Side-chain swaps in an antibody Fv modelled against a DUF1330 protein

The target was a DUF1330 domain-containing protein from Haliea sp. SAOS-164: MRWPPGRDWWFNNMREKCQFLTAVQSNVPYVTERYPEARMTAYVIVDNDVIDPEPYREYLRLITPTVERYGGRYLVRAGRIHLHDTDWAPGRMVVIAFDDAAAARRWVEAEDVAPIHAMRRRHAHSRLVVIEGVDVAGDEPGVEGAA

The starting heavy (HC) and light (LC) chains, each numbered sequentially, were: VH: QVQLQQSDAELVKPGASVKISCKASGYTFDSNYLHWVKQKPEQGLEWIGYISPFFGSTKYNEKFKGKATLTADKSSSTAYMQLNSLTSEDSAVYFCKMNSRGYWGQGTTLTVSS VL: DIVMTQSQKFMSTSLGNRVSVTCKASQNVKKYVAWFQQKPGQSPKTLIYSASRRQSGVPDRFTGSGSGTDFTLTINNVQSEDLAEYFCQQLYNSPFTFGGGTKLEIK

Backbone model:
Amino acid sequence: MRWPPGRDWWFNNMREKCQFLTAVQSNVPYVTERYPEARMTAYVIVDNDVIDPEPYREYLRLITPTVERYGGRYLVRAGRIHLHDTDWAPGRMVVIAFDDAAAARRWVEAEDVAPIHAMRRRHAHSRLVVIEGVDVAGDEPGVEGAA
Amino acid sequence: QVQLQQSDAELVKPGASVKISCKASGYTFDSNYLHWVKQKPEQGLEWIGYISPFFGSTKYNEKFKGKATLTADKSSSTAYMQLNSLTSEDSAVYFCKMNSRGYWGQGTTLTVSS
Amino acid sequence: DIVMTQSQKFMSTSLGNRVSVTCKASQNVKKYVAWFQQKPGQSPKTLIYSASRRQSGVPDRFTGSGSGTDFTLTINNVQSEDLAEYFCQQLYNSPFTFGGGTKLEIK
Repeated sequence: MRWPPGRDWWFNNMREKCQFLTAVQSNVPYVTERYPEARMTAYVIVDNDVIDPEPYREYLRLITPTVERYGGRYLVRAGRIHLHDTDWAPGRMVVIAFDDAAAARRWVEAEDVAPIHAMRRRHAHSRLVVIEGVDVAGDEPGVEGAA
Repeated sequence: QVQLQQSDAELVKPGASVKISCKASGYTFDSNYLHWVKQKPEQGLEWIGYISPFFGSTKYNEKFKGKATLTADKSSSTAYMQLNSLTSEDSAVYFCKMNSRGYWGQGTTLTVSS
Repeated sequence: DIVMTQSQKFMSTSLGNRVSVTCKASQNVKKYVAWFQQKPGQSPKTLIYSASRRQSGVPDRFTGSGSGTDFTLTINNVQSEDLAEYFCQQLYNSPFTFGGGTKLEIK
């Protein structure tokens, strides 16, 4: 597993959220040209401000089995929010981990799940992003640094 | 543009049944819940029930169980409310409506008269 | 059943004034209250949902506030076209009950 070059400070922040791999040498070749693309854990992050509680509960019952079916794992599901740093006031927060961005996108874009995603958007003000995490494995710094 | 178009006014005799329609256009019919509301002159609004066309499920206000039956036809994007055993107390304007953020139909006036 | 009470059945005001229509729930409905406007001879129109969010196309002079049990619809700079009856509805738990309505007259 490789960590993007030049990102030592990221290495420590992501250990708890990523699969741990045997550390590799800190000597890093230029990362993207010569190595197989590392599979980085991806996250679907959703902020839902619920509009219609009854339809939204039904959405929750329907969407839940689809997450497992597509290889997703809930990390946060309406967890208690401990801090609002600025004027961002998130609603019902969800974080779902997938093995990689392609898996996450397959779930988000799946035709058989599309009607259920439509319920979410209809019955909540919903914001959804798919974002890559970082590698936790010991740095495979490129010989030269960043890609 | 989202619209809910209801069927025309009805004049019926006591004891009869009537079926009021609500046709949706301009949105995905399946993702919305369609609600039915009764309004009598000077008496405000009463929630009758809803239908979830995607799941086929219904929920009724207890006051209207046995009186109202809600159905939907996905292929025509139309919801229906049947009212049975009509009495003068059923004379009202009946609305279909979408969820919190939704639209209201134009209303269907029902007159039950001997 | 959750009872929604609009204690003022009638209100009268003048053009340009600010009026507030109140609605009280018999139990905590969180933010799940909508406000509707019904002009004479017309169907209701959604003004506010989730207590404070304006429906698309509703003028900024309509604002909603409150949470829990006490809710307010405020109409700033009242216009002649605001002659209507105003209803609240809770959408927290079925049966989704309405307030009794408040008729606004413009002098």

All structures and changes in binding were predicted computationally, and none was confirmed by measurement.

The first step combined HC F54V with LC Y32E. HC F54 had rested on target P115, and LC Y32 on target V50, I51 and P53. The variant was predicted to engage the target far less strongly than the starting design, which remained the incumbent. No reliable pose emerged. Both swaps removed an aromatic ring from a nonpolar surface, and the glutamate may also have been repelled by nearby target acids.

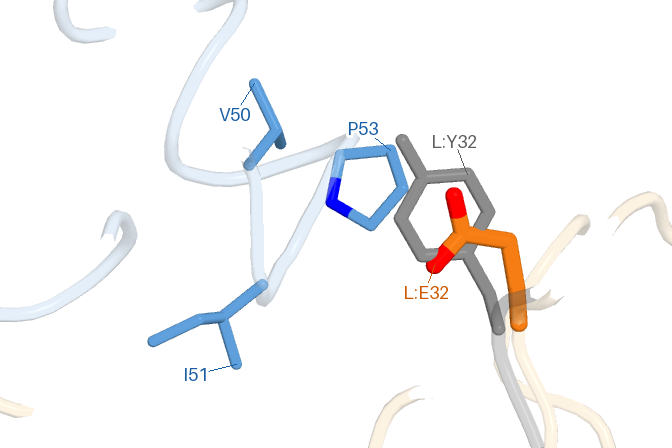
LC Y32E laid onto the earlier pose beside target V50, I51 and P53, with the old side chain gray, the new one orange and target residues blue. Here and below, any dashes link polar atoms that lie close in one sampled model; the discussion ignores those that don't recur across predictions.

Next came HC Y33N/F55Y with LC R53K. HC Y33 had lain against target P55 and M119, and HC F55 against L62 and M119, while LC R53 formed a salt bridge with target D49 and touched H125. The result was a far worse predicted binder that could not be placed with confidence. Losing the ring at HC 33 was the most drastic chemical change, although the other swaps may have contributed.

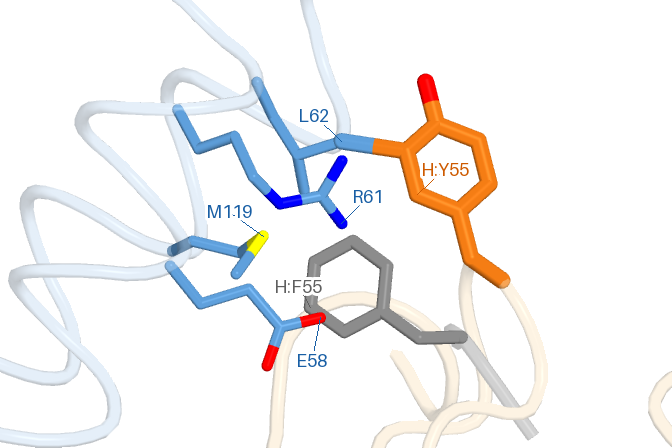
HC F55Y with target E58, R61, L62 and M119.

The third step joined HC F54V/R101I to LC Y32R/R53L. Besides the ring and salt-bridge contacts already described, it affected the hydrogen bonds from HC R101 to the backbone of target R121 and R122. Predicted binding suffered greatly, and the pose was again uncertain. Isoleucine and leucine cannot supply arginine's polar bonds, and both rings were gone too, so no single cause stood out.

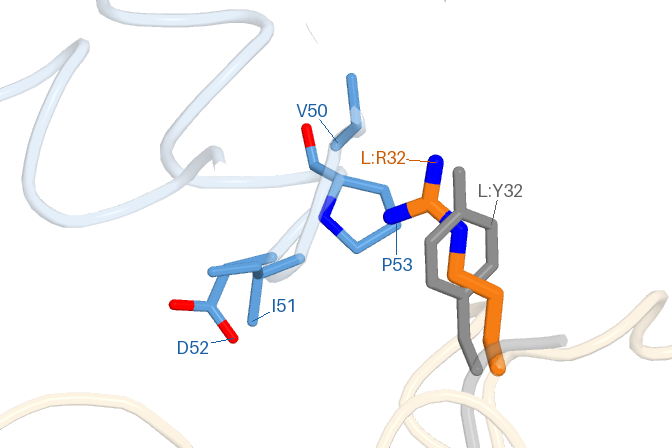
LC Y32R laid onto the earlier pose beside target V50, I51, D52 and P53.

HC F54L/F55L replaced the CDR-H2 phenylalanines that covered target P115, L62 and M119. Predicted affinity showed no real departure from the incumbent, which was retained. HC L54 reached target P115 and M119, HC L55 lay on E58 and L62, and HC S31 gained contact with M119. Aliphatic side chains apparently served this patch as well as rings.

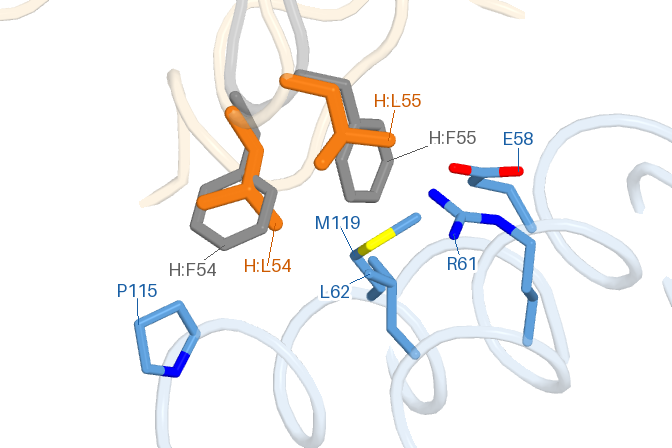
HC F54L/F55L with target E58, R61, L62, P115 and M119.

The fifth step paired HC N99S with LC N93S. HC N99 had pressed against target D52 and H123, whereas LC N93 only grazed target E54 and R57. This variant was predicted to engage the target more strongly and became the incumbent. HC S99 kept the contact with target D52 but not H123, and LC S93 stayed peripheral. Smaller side chains may have eased crowding, but the contacts offered no clear explanation.

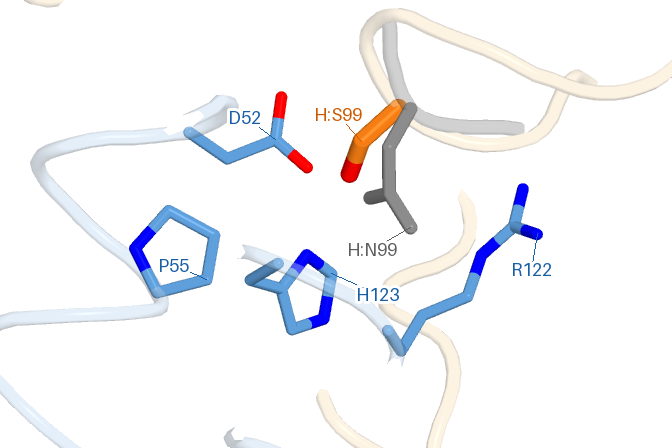
HC N99S with target D52, P55, R122 and H123.

HC Y33Q/F54L/S100G/R101F followed. In the incumbent, HC Y33 touched target P55, E58 and M119, HC F54 touched P115, HC S100 bonded to D52 through both backbone and side chain, and HC R101 bonded to the backbone of R121 and R122. The swaps gave a far worse predicted binder. HC Q33 gained a hydrogen bond to target E58, but HC G100 kept only the backbone bond, and HC F101 merely leaned on target I51 and R122. The bonds from HC N32 to target R122 and LC K31 to target V50 also disappeared. Since leucine at HC 54 had been tolerated, the other swaps were the likelier causes.

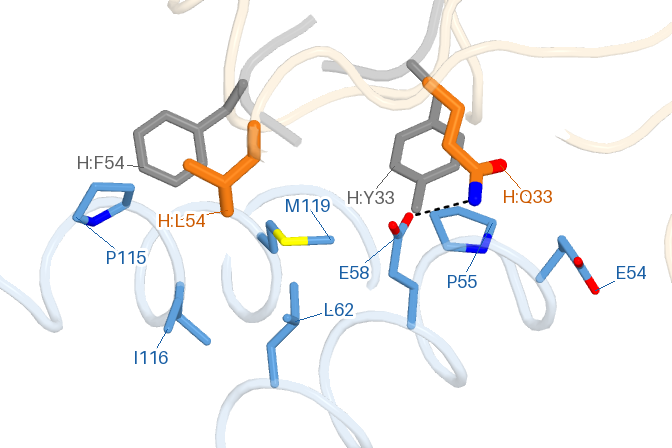
HC Y33Q/F54L with target E54, P55, E58, L62, P115 and M119.

In HC S57T/G102D, the original residues had only brushed target E58 and R122, respectively. Predicted binding suffered. HC T57 remained marginal, and HC D102 formed a salt bridge with target R122, but the backbone of HC R101 lost its bond to that same arginine. Replacing the flexible glycine may have disturbed CDR-H3 more than the charge pair could repay.

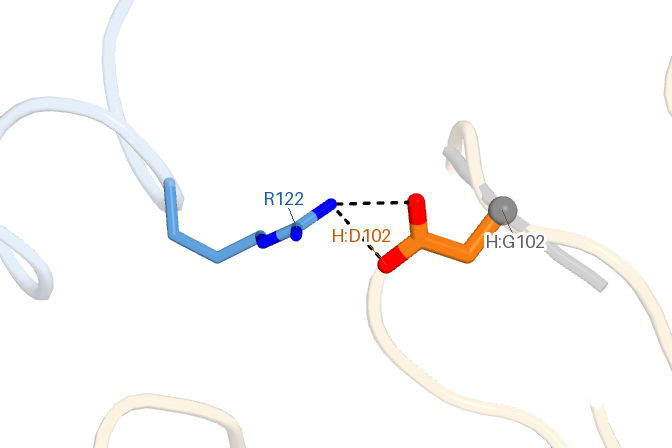
HC G102D with target R122.

The eighth step combined HC Y33F/G102D with LC F96L. HC Y33 had covered target P55, E58 and M119, HC G102 had skirted R122, and LC F96 had rested on target E54. Predicted affinity declined from the incumbent. HC F33 preserved the tyrosine's contacts and added target H123, but LC L96 lost steady contact and HC D102 made no salt bridge. The HC R101 backbone bond vanished again, as did the bond from LC K31 to target V50. These losses cast more suspicion on the aspartate and leucine than on the phenylalanine.

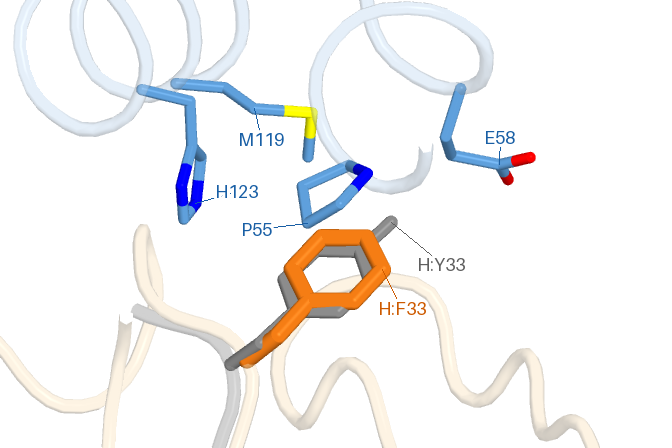
HC Y33F with target P55, E58, M119 and H123.

HC S100T was then tried with LC Y32R/L91A/S93D. HC S100 had bonded to target D52 and LC Y32 had covered target V50, I51 and P53, while LC L91 and S93 lay at the fringes of P53 and E54. The variant was expected to engage the target far less strongly, and no dependable pose was found. Losing LC Y32 was again a plausible cause, as were a branched residue beside target D52 and a new acid near E54.

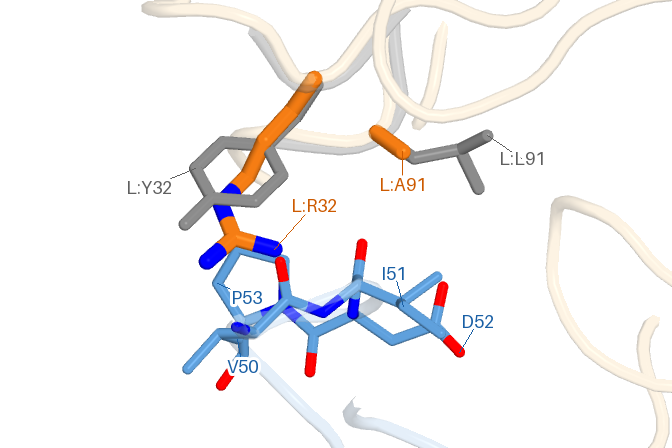
LC Y32R/L91A laid onto the earlier pose beside target V50, I51, D52 and P53.

The tenth step, HC F55L/S57T, altered a phenylalanine resting on target L62 and a serine scarcely reaching E58. It brought essentially no predicted change in binding and was not kept. HC L55 touched both target residues, HC T57 had no steady partner, and HC F54 picked up target M119. This suggested that G102D, rather than S57T, had caused the decline in the seventh step.

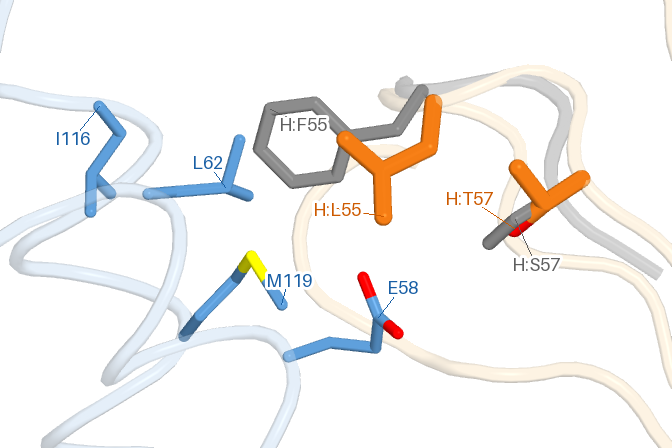
HC F55L/S57T with target E58, L62, I116 and M119.

HC F55L was next paired with LC F96Y, changing the rings that met target L62 and E54, respectively. Predicted binding was largely unaffected, and the incumbent stood. HC L55 again lay on target E58 and L62. LC Y96 added a hydrogen bond to target E54 while the side chain of LC S94 lost its own, so one donor seemed simply to replace another.

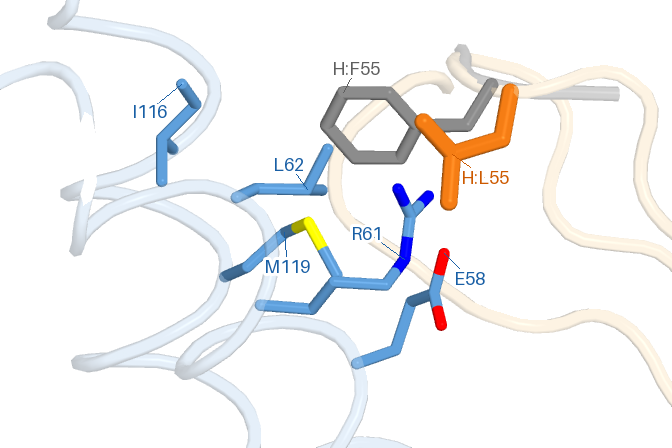
HC F55L with target E58, R61, L62, I116 and M119.

The twelfth step introduced HC S100H with LC K31H/Y92V. HC S100 had held target D52, LC K31 had formed a salt bridge with target D49 and bonded to the V50 backbone, and LC Y92 had skimmed P53 and E54. Predicted affinity fell far below the incumbent's, with no trustworthy pose. Histidine was probably too bulky to replace the serine, and too short and weakly charged to replace the lysine.

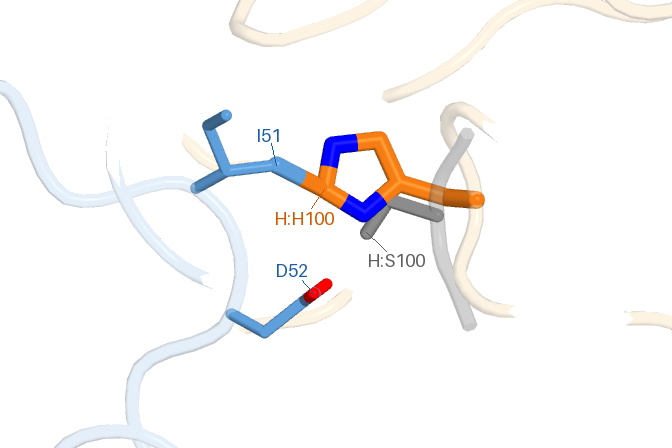
HC S100H with target I51 and D52.

HC S31A/Y33F/F55A came next. HC S31 had touched target A118 and bonded through its backbone to H123, HC Y33 had covered P55, E58 and M119, and HC F55 had met L62. The variant was predicted to engage the target more strongly and became the incumbent. In a shifted pose, HC A31 kept the serine's contacts, HC F33 stayed on target P55 and E58, and HC A55 only grazed E58 and R61. Neither hydroxyl appeared necessary, and less bulk at HC 55 may have let the Fv settle differently, though no swap could be credited alone.

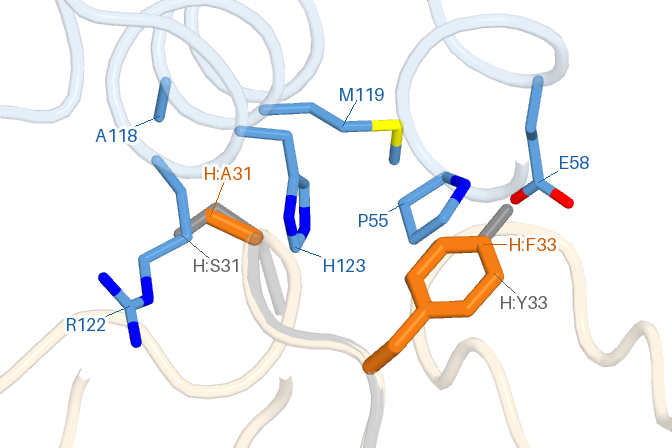
HC S31A/Y33F, with the old binder laid onto the new pose, beside target P55, E58, A118, M119 and H123.

In HC Y27F/K59N/Y103I, neither tyrosine had a steady target partner, and the lysine by now barely reached target E54. Binding was predicted to stay about the same, so the swaps were dropped. The pose shifted and HC N59 bonded to target E54, while HC F27 and I103 remained without steady contact. An extra bond to this glutamate apparently added little.

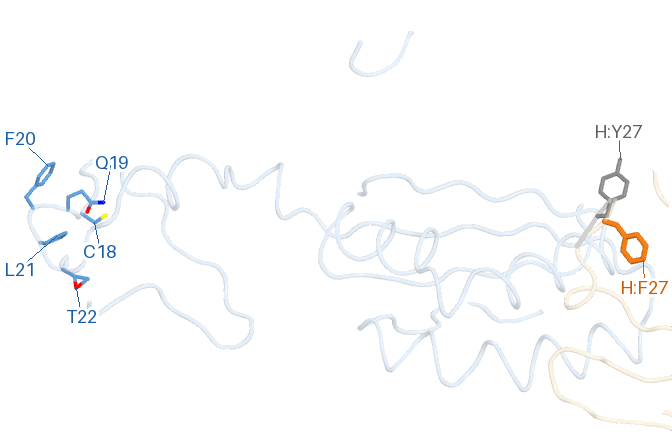
HC Y27F with target C18, Q19, F20, L21 and T22.

The fifteenth step combined HC D30T/N32D/S57T with LC Y92L. HC D30 had brushed target M119, HC N32 had bonded to R122, HC S57 now bonded to E58, and LC Y92 had skimmed target P53 and E54. Predicted binding improved, making this the incumbent. The pose moved, and HC D32 formed a salt bridge with target R122 and touched H123, despite lying near the like-charged D52. HC T57 kept its bond, while HC T30 and LC L92 stayed marginal. The salt bridge, which left the HC R101 bonds intact, was the likeliest benefit, although it was never tested alone.

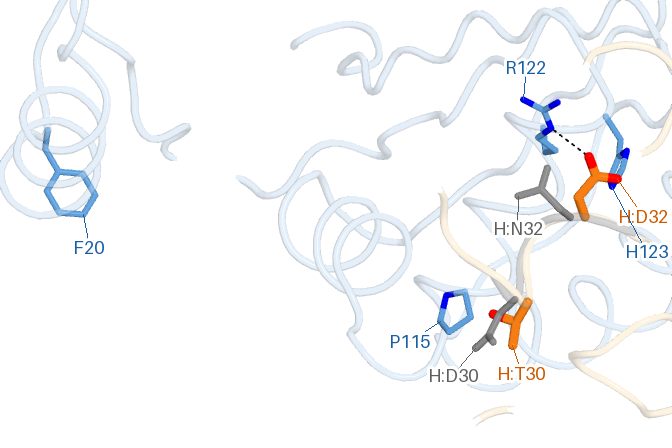
HC D30T/N32D with target F20, P115, R122 and H123.

HC F33I/S100K replaced the ring on target P55 and E58 and the serine bonded to D52. Predicted affinity declined steeply from the incumbent. HC I33 touched target P55 and H123. Rather than pairing with target D52, HC K100 reached toward I51 and R122 and bonded to the R121 backbone, where HC R101 lost its hold. The long lysine seemed to abandon one anchor and displace another, although losing the ring may also have mattered.

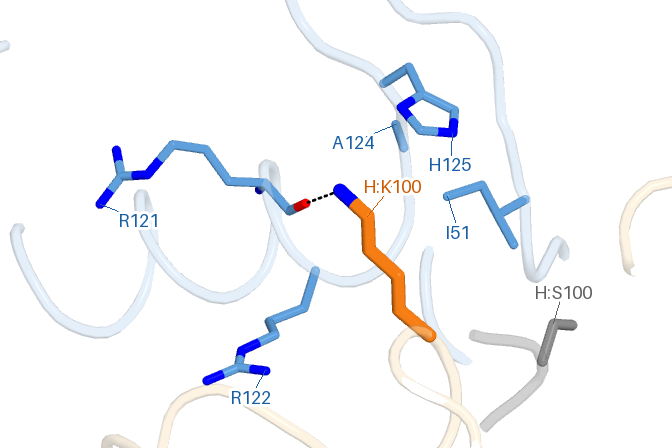
HC F33I/S100K shown at the S100K site, with the old binder laid onto the new pose, beside target I51, R121, R122, A124 and H125.

The best design came from the fifteenth step and carried HC D30T/S31A/N32D/Y33F/F55A/S57T/N99S with LC Y92L/N93S. Its interface was modelled with confidence, and it was predicted to bind far better than the starting design: VH: QVQLQQSDAELVKPGASVKISCKASGYTFTADFLHWVKQKPEQGLEWIGYISPFAGTTKYNEKFKGKATLTADKSSSTAYMQLNSLTSEDSAVYFCKMSSRGYWGQGTTLTVSS VL: DIVMTQSQKFMSTSLGNRVSVTCKASQNVKKYVAWFQQKPGQSPKTLIYSASRRQSGVPDRFTGSGSGTDFTLTINNVQSEDLAEYFCQQLLSSPFTFGGGTKLEIK

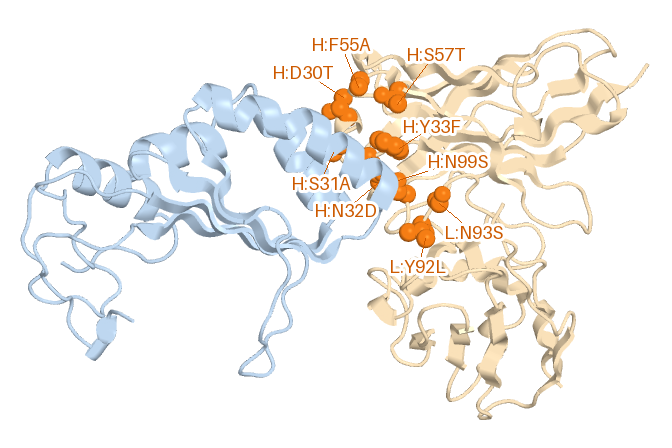
The final complex, with the target pale blue, the binder pale orange and side chains that differ from the start as orange spheres.

Overall, the predictions favored a small hydrogen-bonding serine at HC 100 for target D52, arginine at HC 101 for the backbone of target R121 and R122, and aspartate at HC 32 for the charge of R122. They favored aromatic rings at HC 33 over target P55 and E58, at LC 32 over target V50, I51 and P53, and at LC 96 against target E54. The best design also kept basic LC K31 and R53 at target D49, LC Y49 on target I51 and H125, and hydroxyl donors from HC Y50 and LC S94 to target E54 and from HC S52 and T57 to target E58. The nonpolar patch around target P115 accepted phenylalanine or leucine at HC 54, while HC 31, 55 and 99 could be small. Because swaps were always made in groups, these preferences remained inferences. The changes to avoid, on the same evidence, were valine at HC 54, charge at LC 32, loss of the HC 33 ring, replacement of HC S100 or R101, and aspartate at HC 102.